# Antibody Fv binding to a DUF3906 family protein from Cohnella

Target sequence: MFLYKLEVALEDKTVFMIVMGDSDEEVMNEAESHLSKYFVVPPKVREIVLVEKKRANKGAAYVLDRD

Starting Fv, with heavy chain (HC) and light chain (LC) each numbered sequentially: VH: EVQLVQSGRGLVRPGGSLRLSCAASGFTFNYYALSWVRQGPGMGLEWVSTINSNGDEIYYVDSVKGRFTISRDNSKDTLFLHMTSLRAEDTAVYYCAKPGPFTITKEKRDSWGQGTLVTVSS VL: DIVMTQSPSTLSASVGDRVTITCRASQSISSYLAWYQQKPGKAPKLLMYKASNLQTGVPSRFSGSGSGTEFTLTISSLQTDDFATYYCQKESFFTMTFGPGTKVEIK

Every structure and binding effect described here is a computational prediction, not a measurement.

## The HC CDR2 loop

Design 1 makes the change HC Asn52Phe, and its predicted engagement with the target likely fades. Neither it nor the starting Fv docks in a reliable orientation, so contacts cannot explain the loss. The starting Fv remains the current lead.

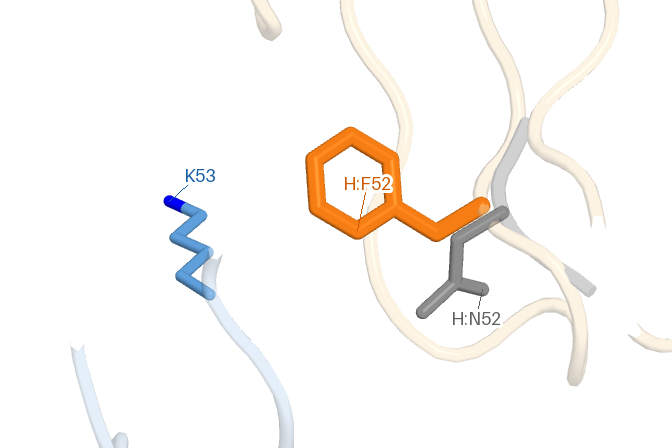
HC Asn52Phe near target Lys53, with the old side chain overlaid in gray, the new one in orange and the target residue in blue. Throughout, dashed lines are the polar contacts of just the one model drawn; only those that persist from model to model count as bonds in the text.

Design 2 tries HC Asn52Leu, which in silico should lower affinity. The binding mode is still unresolved. Both an aromatic and an aliphatic replacement fare worse than Asn, hinting that a small polar residue suits this position.

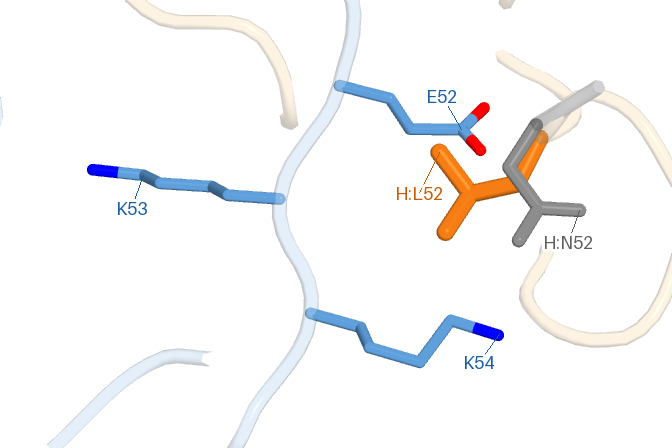
HC Asn52Leu with target Glu52, Lys53 and Lys54, the old binder overlaid on the new pose.

Design 3 carries HC Glu57Arg, and the prediction reads as a probable loss in affinity. The change reverses a charge in the loop, but without a dependable complex no target residue can be tied to the result.

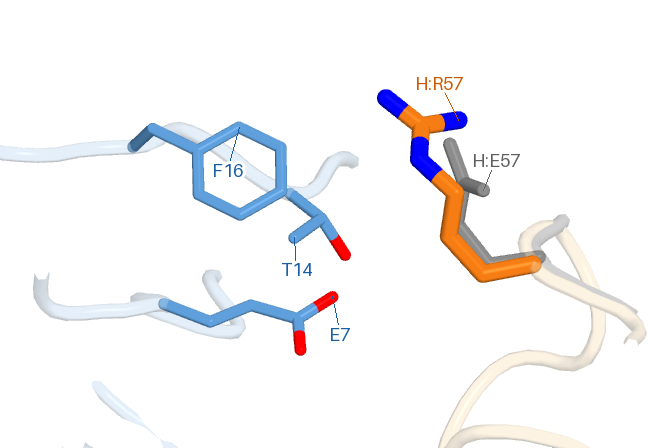
HC Glu57Arg with target Glu7, Thr14 and Phe16, the old binder overlaid on the new pose.

## HC CDR3 and the LC loops

Design 4 combines HC Pro101Val/LC Tyr32Ser/LC Ser92His, presumably making it inferior to the current lead in predicted binding. It removes a rigid proline from HC CDR3 and an aromatic ring from LC CDR1, and enlarges a side chain in LC CDR3. Docking stays uncertain, and the effects cannot be separated.

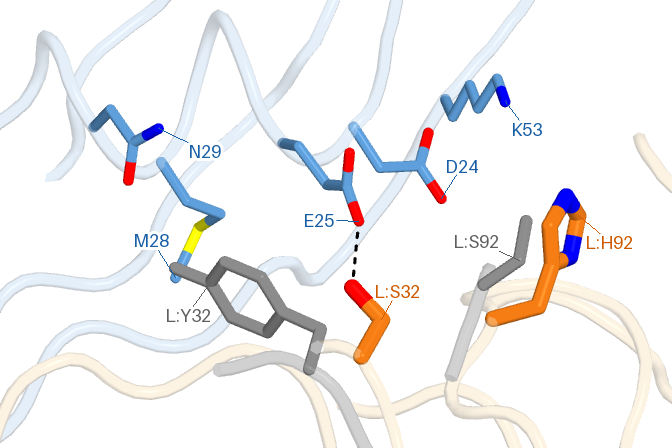
LC Tyr32Ser/LC Ser92His with target Asp24, Glu25, Met28, Asn29 and Lys53.

With HC Phe102Met introduced in design 5, predicted affinity rises. A well-defined complex now appears, in which HC Met102, in CDR3, lies against target Asp24 and Met28 on a helix and Leu50 on a strand. Its backbone also hydrogen-bonds to that of target Leu50. A flexible, unbranched side chain may fit between helix and strand more easily than a rigid ring, letting the backbones meet. This becomes the current lead.

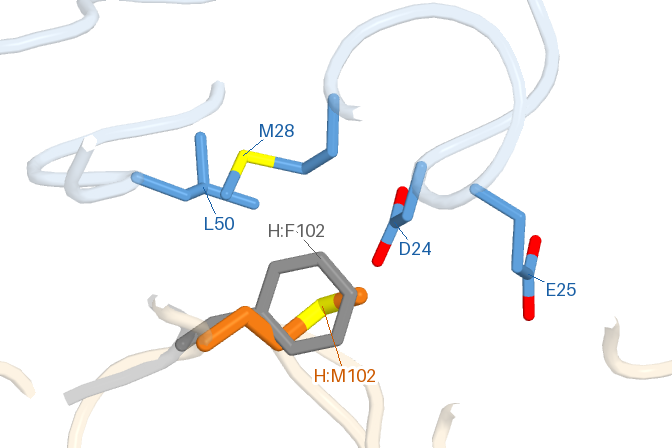
HC Phe102Met with target Asp24, Glu25, Met28 and Leu50.

## Loops around the target's helix and strand

Relative to the current lead, design 6, HC Glu57Gln/HC Thr105Tyr/LC Tyr32Arg, greatly weakens the modelled association. In the lead, HC Glu57 rests against target Lys54 and Arg55 and hydrogen-bonds to the latter's backbone, while HC Thr105 meets target Glu47. LC Tyr32 covers target Glu25, Met28 and Asn29, hydrogen-bonding to the last. The variant has no reliable placement. Losing an acid beside basic residues, or a ring over the helix, could be costly, as could the added bulk in HC CDR3.

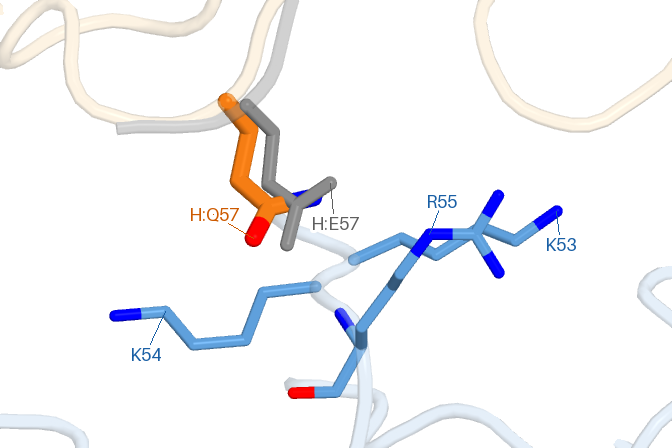
HC Glu57Gln overlaid on the earlier pose, with target Lys53, Lys54 and Arg55.

Design 7 is HC Ser53Thr/HC Asp56Ser/LC Phe93Arg, and its predicted engagement likely fades sharply. Beforehand, HC Ser53 hydrogen-bonds to target Glu52, and HC Asp56 forms a salt bridge with target Lys54 despite sitting near the like charge of that glutamate. LC Phe93, in CDR3, lies along target Leu50 through Lys53, with a backbone hydrogen bond to target Asp24. Afterwards the docking is uncertain, and any of the changes could contribute.

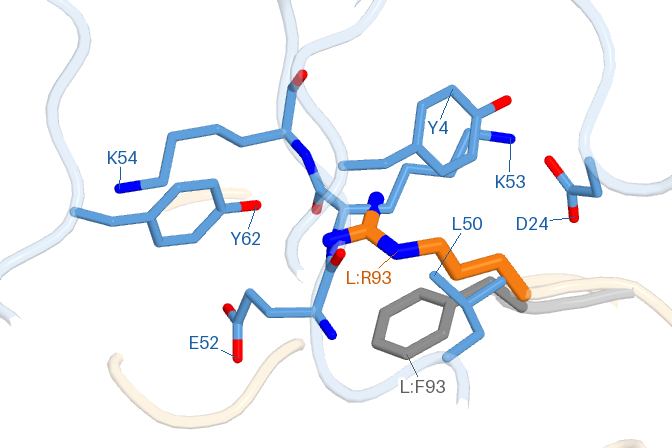
LC Phe93Arg overlaid on the earlier pose, with target residues including Asp24, Leu50, Glu52 and Lys53.

Design 8 has HC Ser53Lys alone, which in silico should lower affinity. The serine's hydrogen bond to target Glu52 goes, and the complex is no longer well defined. Lysine looks a natural partner for glutamate, but its long side chain may be hard to accommodate in this version of the Fv.

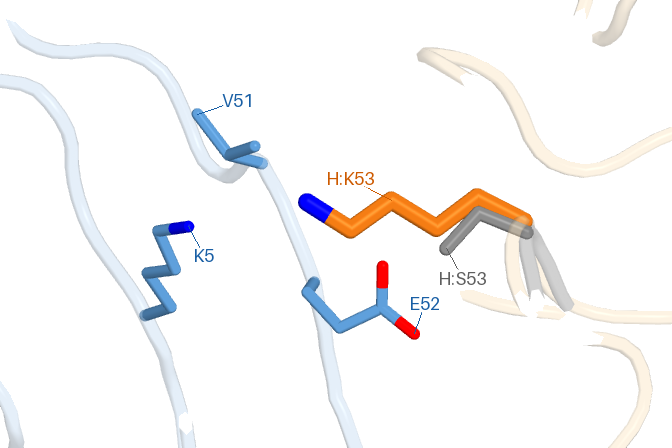
HC Ser53Lys overlaid on the earlier pose, with target Lys5, Val51 and Glu52.

For design 9, HC Tyr31Lys, the prediction is probably no real difference. The tyrosine, in CDR1, has no consistent contact with the target, and the lysine only grazes target Val51. The position appears peripheral, and the change is not kept.

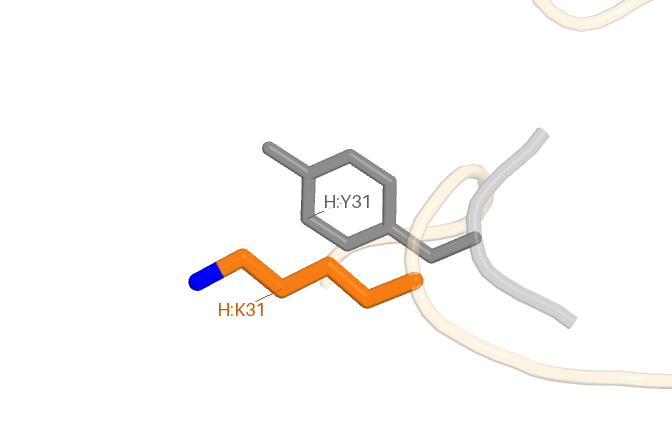
HC Tyr31Lys, with no target residue close enough to be drawn.

Design 10 combines HC Ser53Lys/HC Pro101Leu/LC Tyr32Trp, presumably making it superior to the current lead in predicted binding. HC Lys53 now lies against target Glu52 and forms a salt bridge with it. HC Leu101 reaches target Val51 as well as the Val49 that proline touches, extending the nonpolar contact along the strand. LC Trp32 still covers target Glu25 and Met28 and hydrogen-bonds to Asn29, though it no longer rests against that residue.

Elsewhere, HC Asp56 loses its salt bridge to target Lys54, and LC Ser30 its contact with target Glu25. Since HC Ser53Lys alone is unfavorable, the gain seems to need one or both of its companions. All three changes carry forward in the new lead.

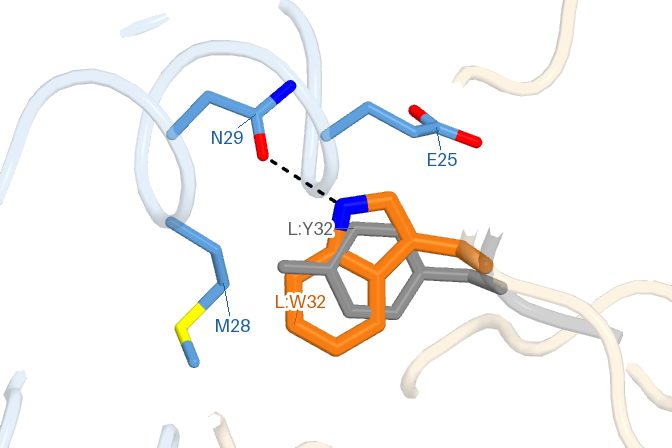
LC Tyr32Trp with target Glu25, Met28 and Asn29.

## HC CDR3 along the strand

With HC Thr105Gly introduced in design 11, predicted affinity rises markedly. Threonine presses against target Arg46 and Glu47, whereas glycine only skims them. Nearby, HC Thr103 trades a hydrogen bond to the backbone of target Ile48 for contact with Val49, and HC Tyr59 loses contact with target Arg55. These shifts do not obviously explain so large a gain. Glycine's small size and backbone freedom may let the loop settle with less strain. This becomes the current lead.

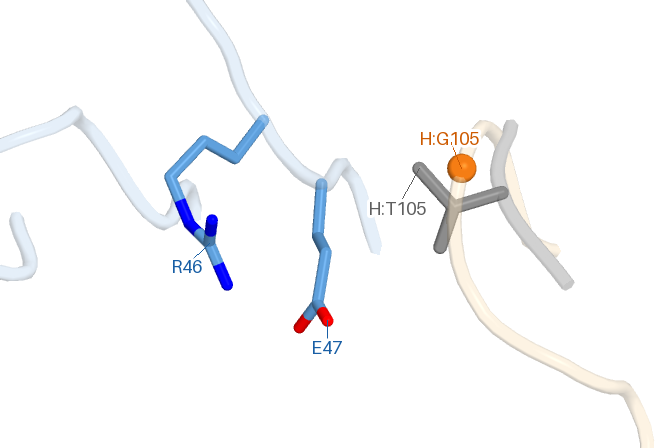
HC Thr105Gly with target Arg46 and Glu47.

Relative to that lead, HC Lys106Phe in design 12 greatly weakens the modelled association. Lysine lies against target Glu47, while phenylalanine moves to Val45 and Arg46 and adds a main-chain hydrogen bond with Val45. Meanwhile HC Leu101 lets go of target Val51, and HC Thr103 of target Val49. The new contacts may draw the loop away from its nonpolar seat, and a positive charge beside an acid is also lost.

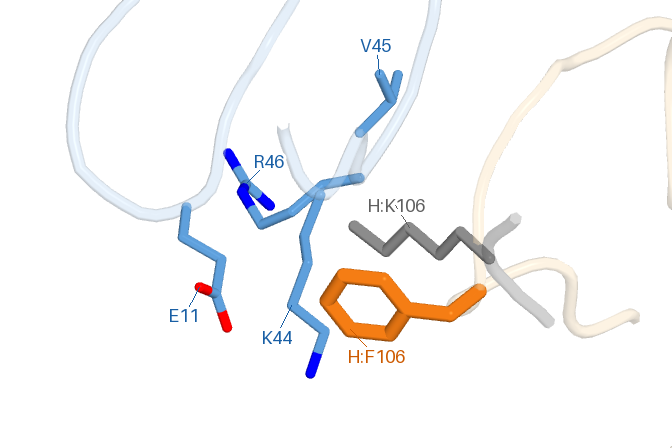
HC Lys106Phe with target Glu11, Lys44, Val45 and Arg46, the old binder overlaid on the new pose.

## Side chains between helix and strand

Design 13 carries LC Phe93Arg alone, and its predicted engagement likely fades sharply. Phenylalanine spans target Leu50, Val51, Glu52 and Lys53. Arginine rests only against Leu50 and Glu52, gaining a hydrogen bond to the backbone of target Val51 but losing the one to Asp24. HC Lys53 also sits less closely against target Glu52. A charged, flexible chain seems a poor substitute for a flat ring on this surface.

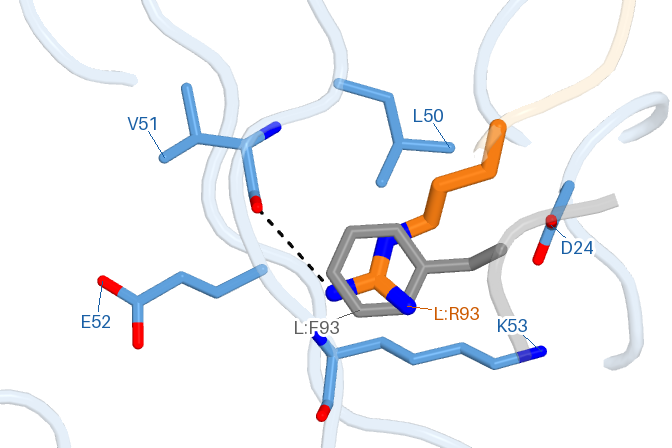
LC Phe93Arg with target Asp24 and Leu50 through Lys53.

Design 14 makes the change HC Ile104Leu, which in silico should lower affinity. Isoleucine bridges target Met28 on the helix and Ile48 on the strand. Leucine keeps the contact and backbone pairing with Ile48 but misses Met28. HC Thr103 swaps its contact with target Val49 for a hydrogen bond to the Ile48 backbone, and HC Lys106 leaves target Glu47. As the two side chains are isomers, the position of the branch probably matters.

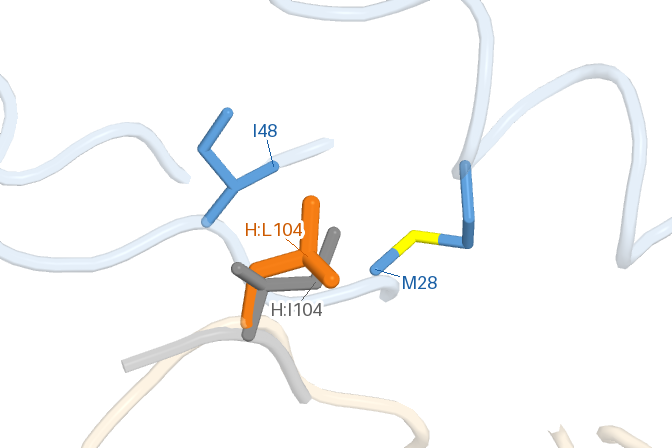
HC Ile104Leu with target Met28 and Ile48.

## HC CDR2 and LC CDR3 at the strand's basic end

For design 15, HC Glu57Asp/HC Thr103Gly/LC Ile29Leu, the prediction is a probable loss in affinity. HC Asp57 keeps the glutamate's contacts and adds a salt bridge to target Arg55. HC Asp56 and HC Tyr59 regain target Lys54 and Arg55, respectively, and LC position 29 just brushes target Glu25 either way. However, HC Gly103 gives up the threonine's firm contact with target Val49, and HC Met102 loses target Met28. Looser CDR3 packing may outweigh the added salt bridges, though no change is isolated.

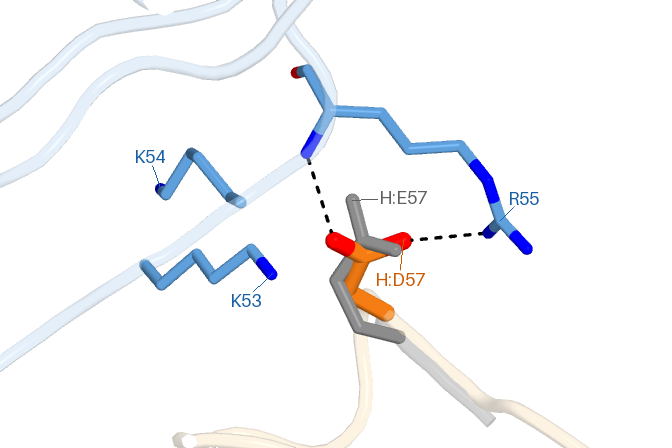
HC Glu57Asp with target Lys53, Lys54 and Arg55.

Design 16 combines HC Asp56Gln/HC Glu57Lys/LC Lys90Pro, presumably leaving it far inferior to the current lead in predicted binding. The variant cannot be placed reliably. HC Asp56 has only a glancing contact with target Lys54 to lose, but HC Lys57 would bring a positive charge up to target Lys54 and Arg55. LC Pro90 removes a salt bridge to target Glu25 and may distort its loop. Either of these last two changes could plausibly disrupt the interface.

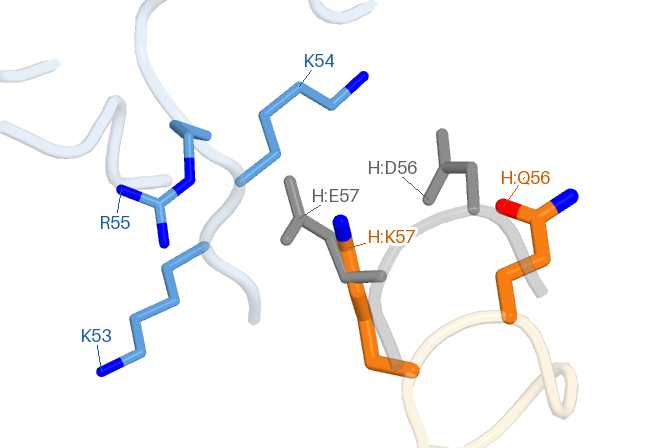
HC Asp56Gln/HC Glu57Lys with target Lys53, Lys54 and Arg55.

With HC Asp56Val/HC Glu57Phe/LC Phe93Leu introduced in design 17, predicted affinity falls steeply. HC Val56 makes no lasting contact. HC Phe57 shifts to target Lys53, giving up Lys54 and Arg55 along with the backbone hydrogen bond, and HC Lys53 loses its salt bridge to target Glu52. LC Leu93 retains the phenylalanine's contacts, which points toward the loss of polar pairing in HC CDR2 without clearing the leucine.

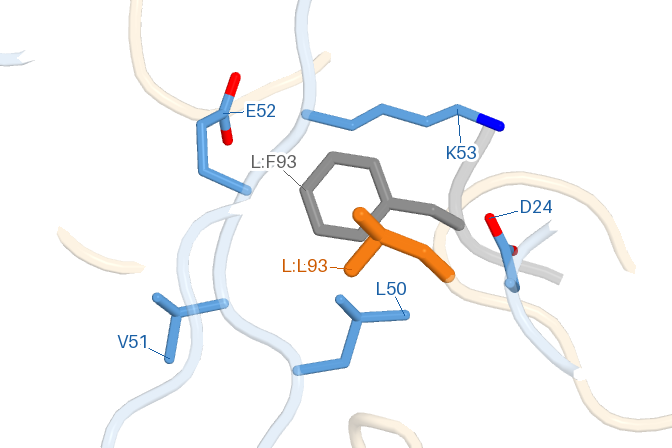
LC Phe93Leu with target Asp24 and Leu50 through Lys53.

Relative to the current lead, LC Phe93Tyr in design 18 leaves the modelled association about the same. The ring still spans target Leu50 through Lys53, and the backbone hydrogen bond to target Asp24 persists. An added hydrogen bond to the backbone of target Val51 brings no clear benefit, perhaps because it only repays the cost of taking a hydroxyl out of water. The change is not kept.

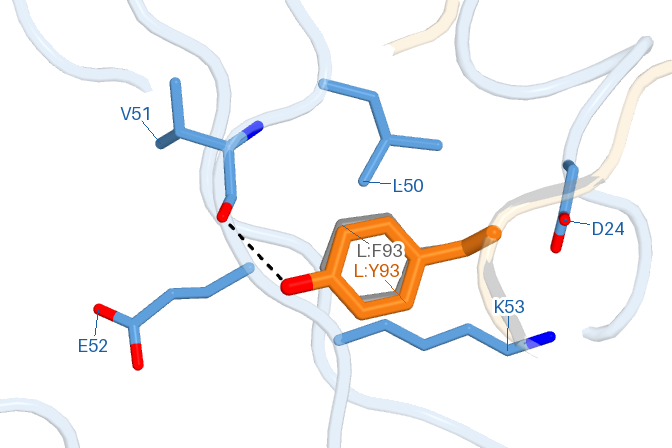
LC Phe93Tyr with target Asp24 and Leu50 through Lys53.

## The whole interface

Design 11 is the best overall, with a confidently modelled interface and far better predicted binding than the starting Fv. It carries HC Ser53Lys/HC Pro101Leu/HC Phe102Met/HC Thr105Gly/LC Tyr32Trp.

Final sequence: VH: EVQLVQSGRGLVRPGGSLRLSCAASGFTFNYYALSWVRQGPGMGLEWVSTINKNGDEIYYVDSVKGRFTISRDNSKDTLFLHMTSLRAEDTAVYYCAKPGLMTIGKEKRDSWGQGTLVTVSS VL: DIVMTQSPSTLSASVGDRVTITCRASQSISSWLAWYQQKPGKAPKLLMYKASNLQTGVPSRFSGSGSGTEFTLTISSLQTDDFATYYCQKESFFTMTFGPGTKVEIK

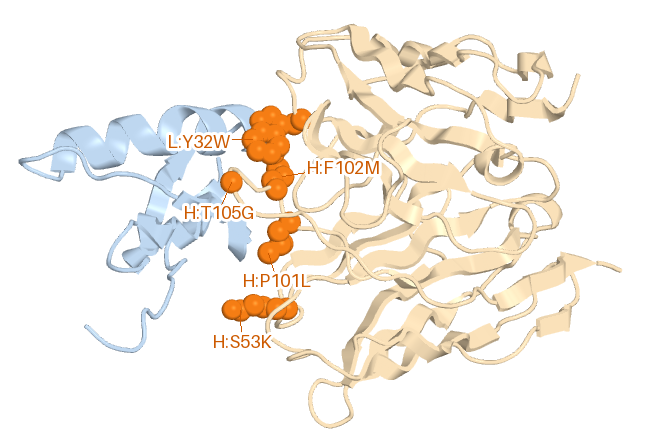
The final complex, with the target in pale blue, the binder in pale orange and side chains that differ from the start as orange spheres.

The predictions favor an HC CDR3 that pairs with the target's strand, backbone to backbone, through HC Met102 at target Leu50 and HC Ile104 at target Ile48. Both nonpolar side chains also reach target Met28, and shape matters: Met is preferred to Phe at HC 102, and Ile to Leu at HC 104. HC Leu101 and HC Thr103 cover the strand's valines, Gly is strongly preferred to Thr at HC 105, and HC Lys106 sits beside target Glu47.

On the light chain, they favor aromatic rings: Phe or Tyr at LC 93 along the strand, and probably Trp or Tyr at LC 32 over the helix. Complementary charges surround this core, with HC Glu57 by target Lys54 and Arg55, LC Lys90 at target Glu25 and HC Lys53 at target Glu52. Support for these pairings comes mostly from combined changes, and HC Lys53 is favored only alongside HC Leu101 and LC Trp32.

The predictions argue against Arg at LC 93, Phe at HC 106, large nonpolar residues at HC 52 and a positive charge at HC 57. They also disfavor gaining a hydrogen bond or salt bridge at the expense of close packing against target Met28, Val49 and Val51.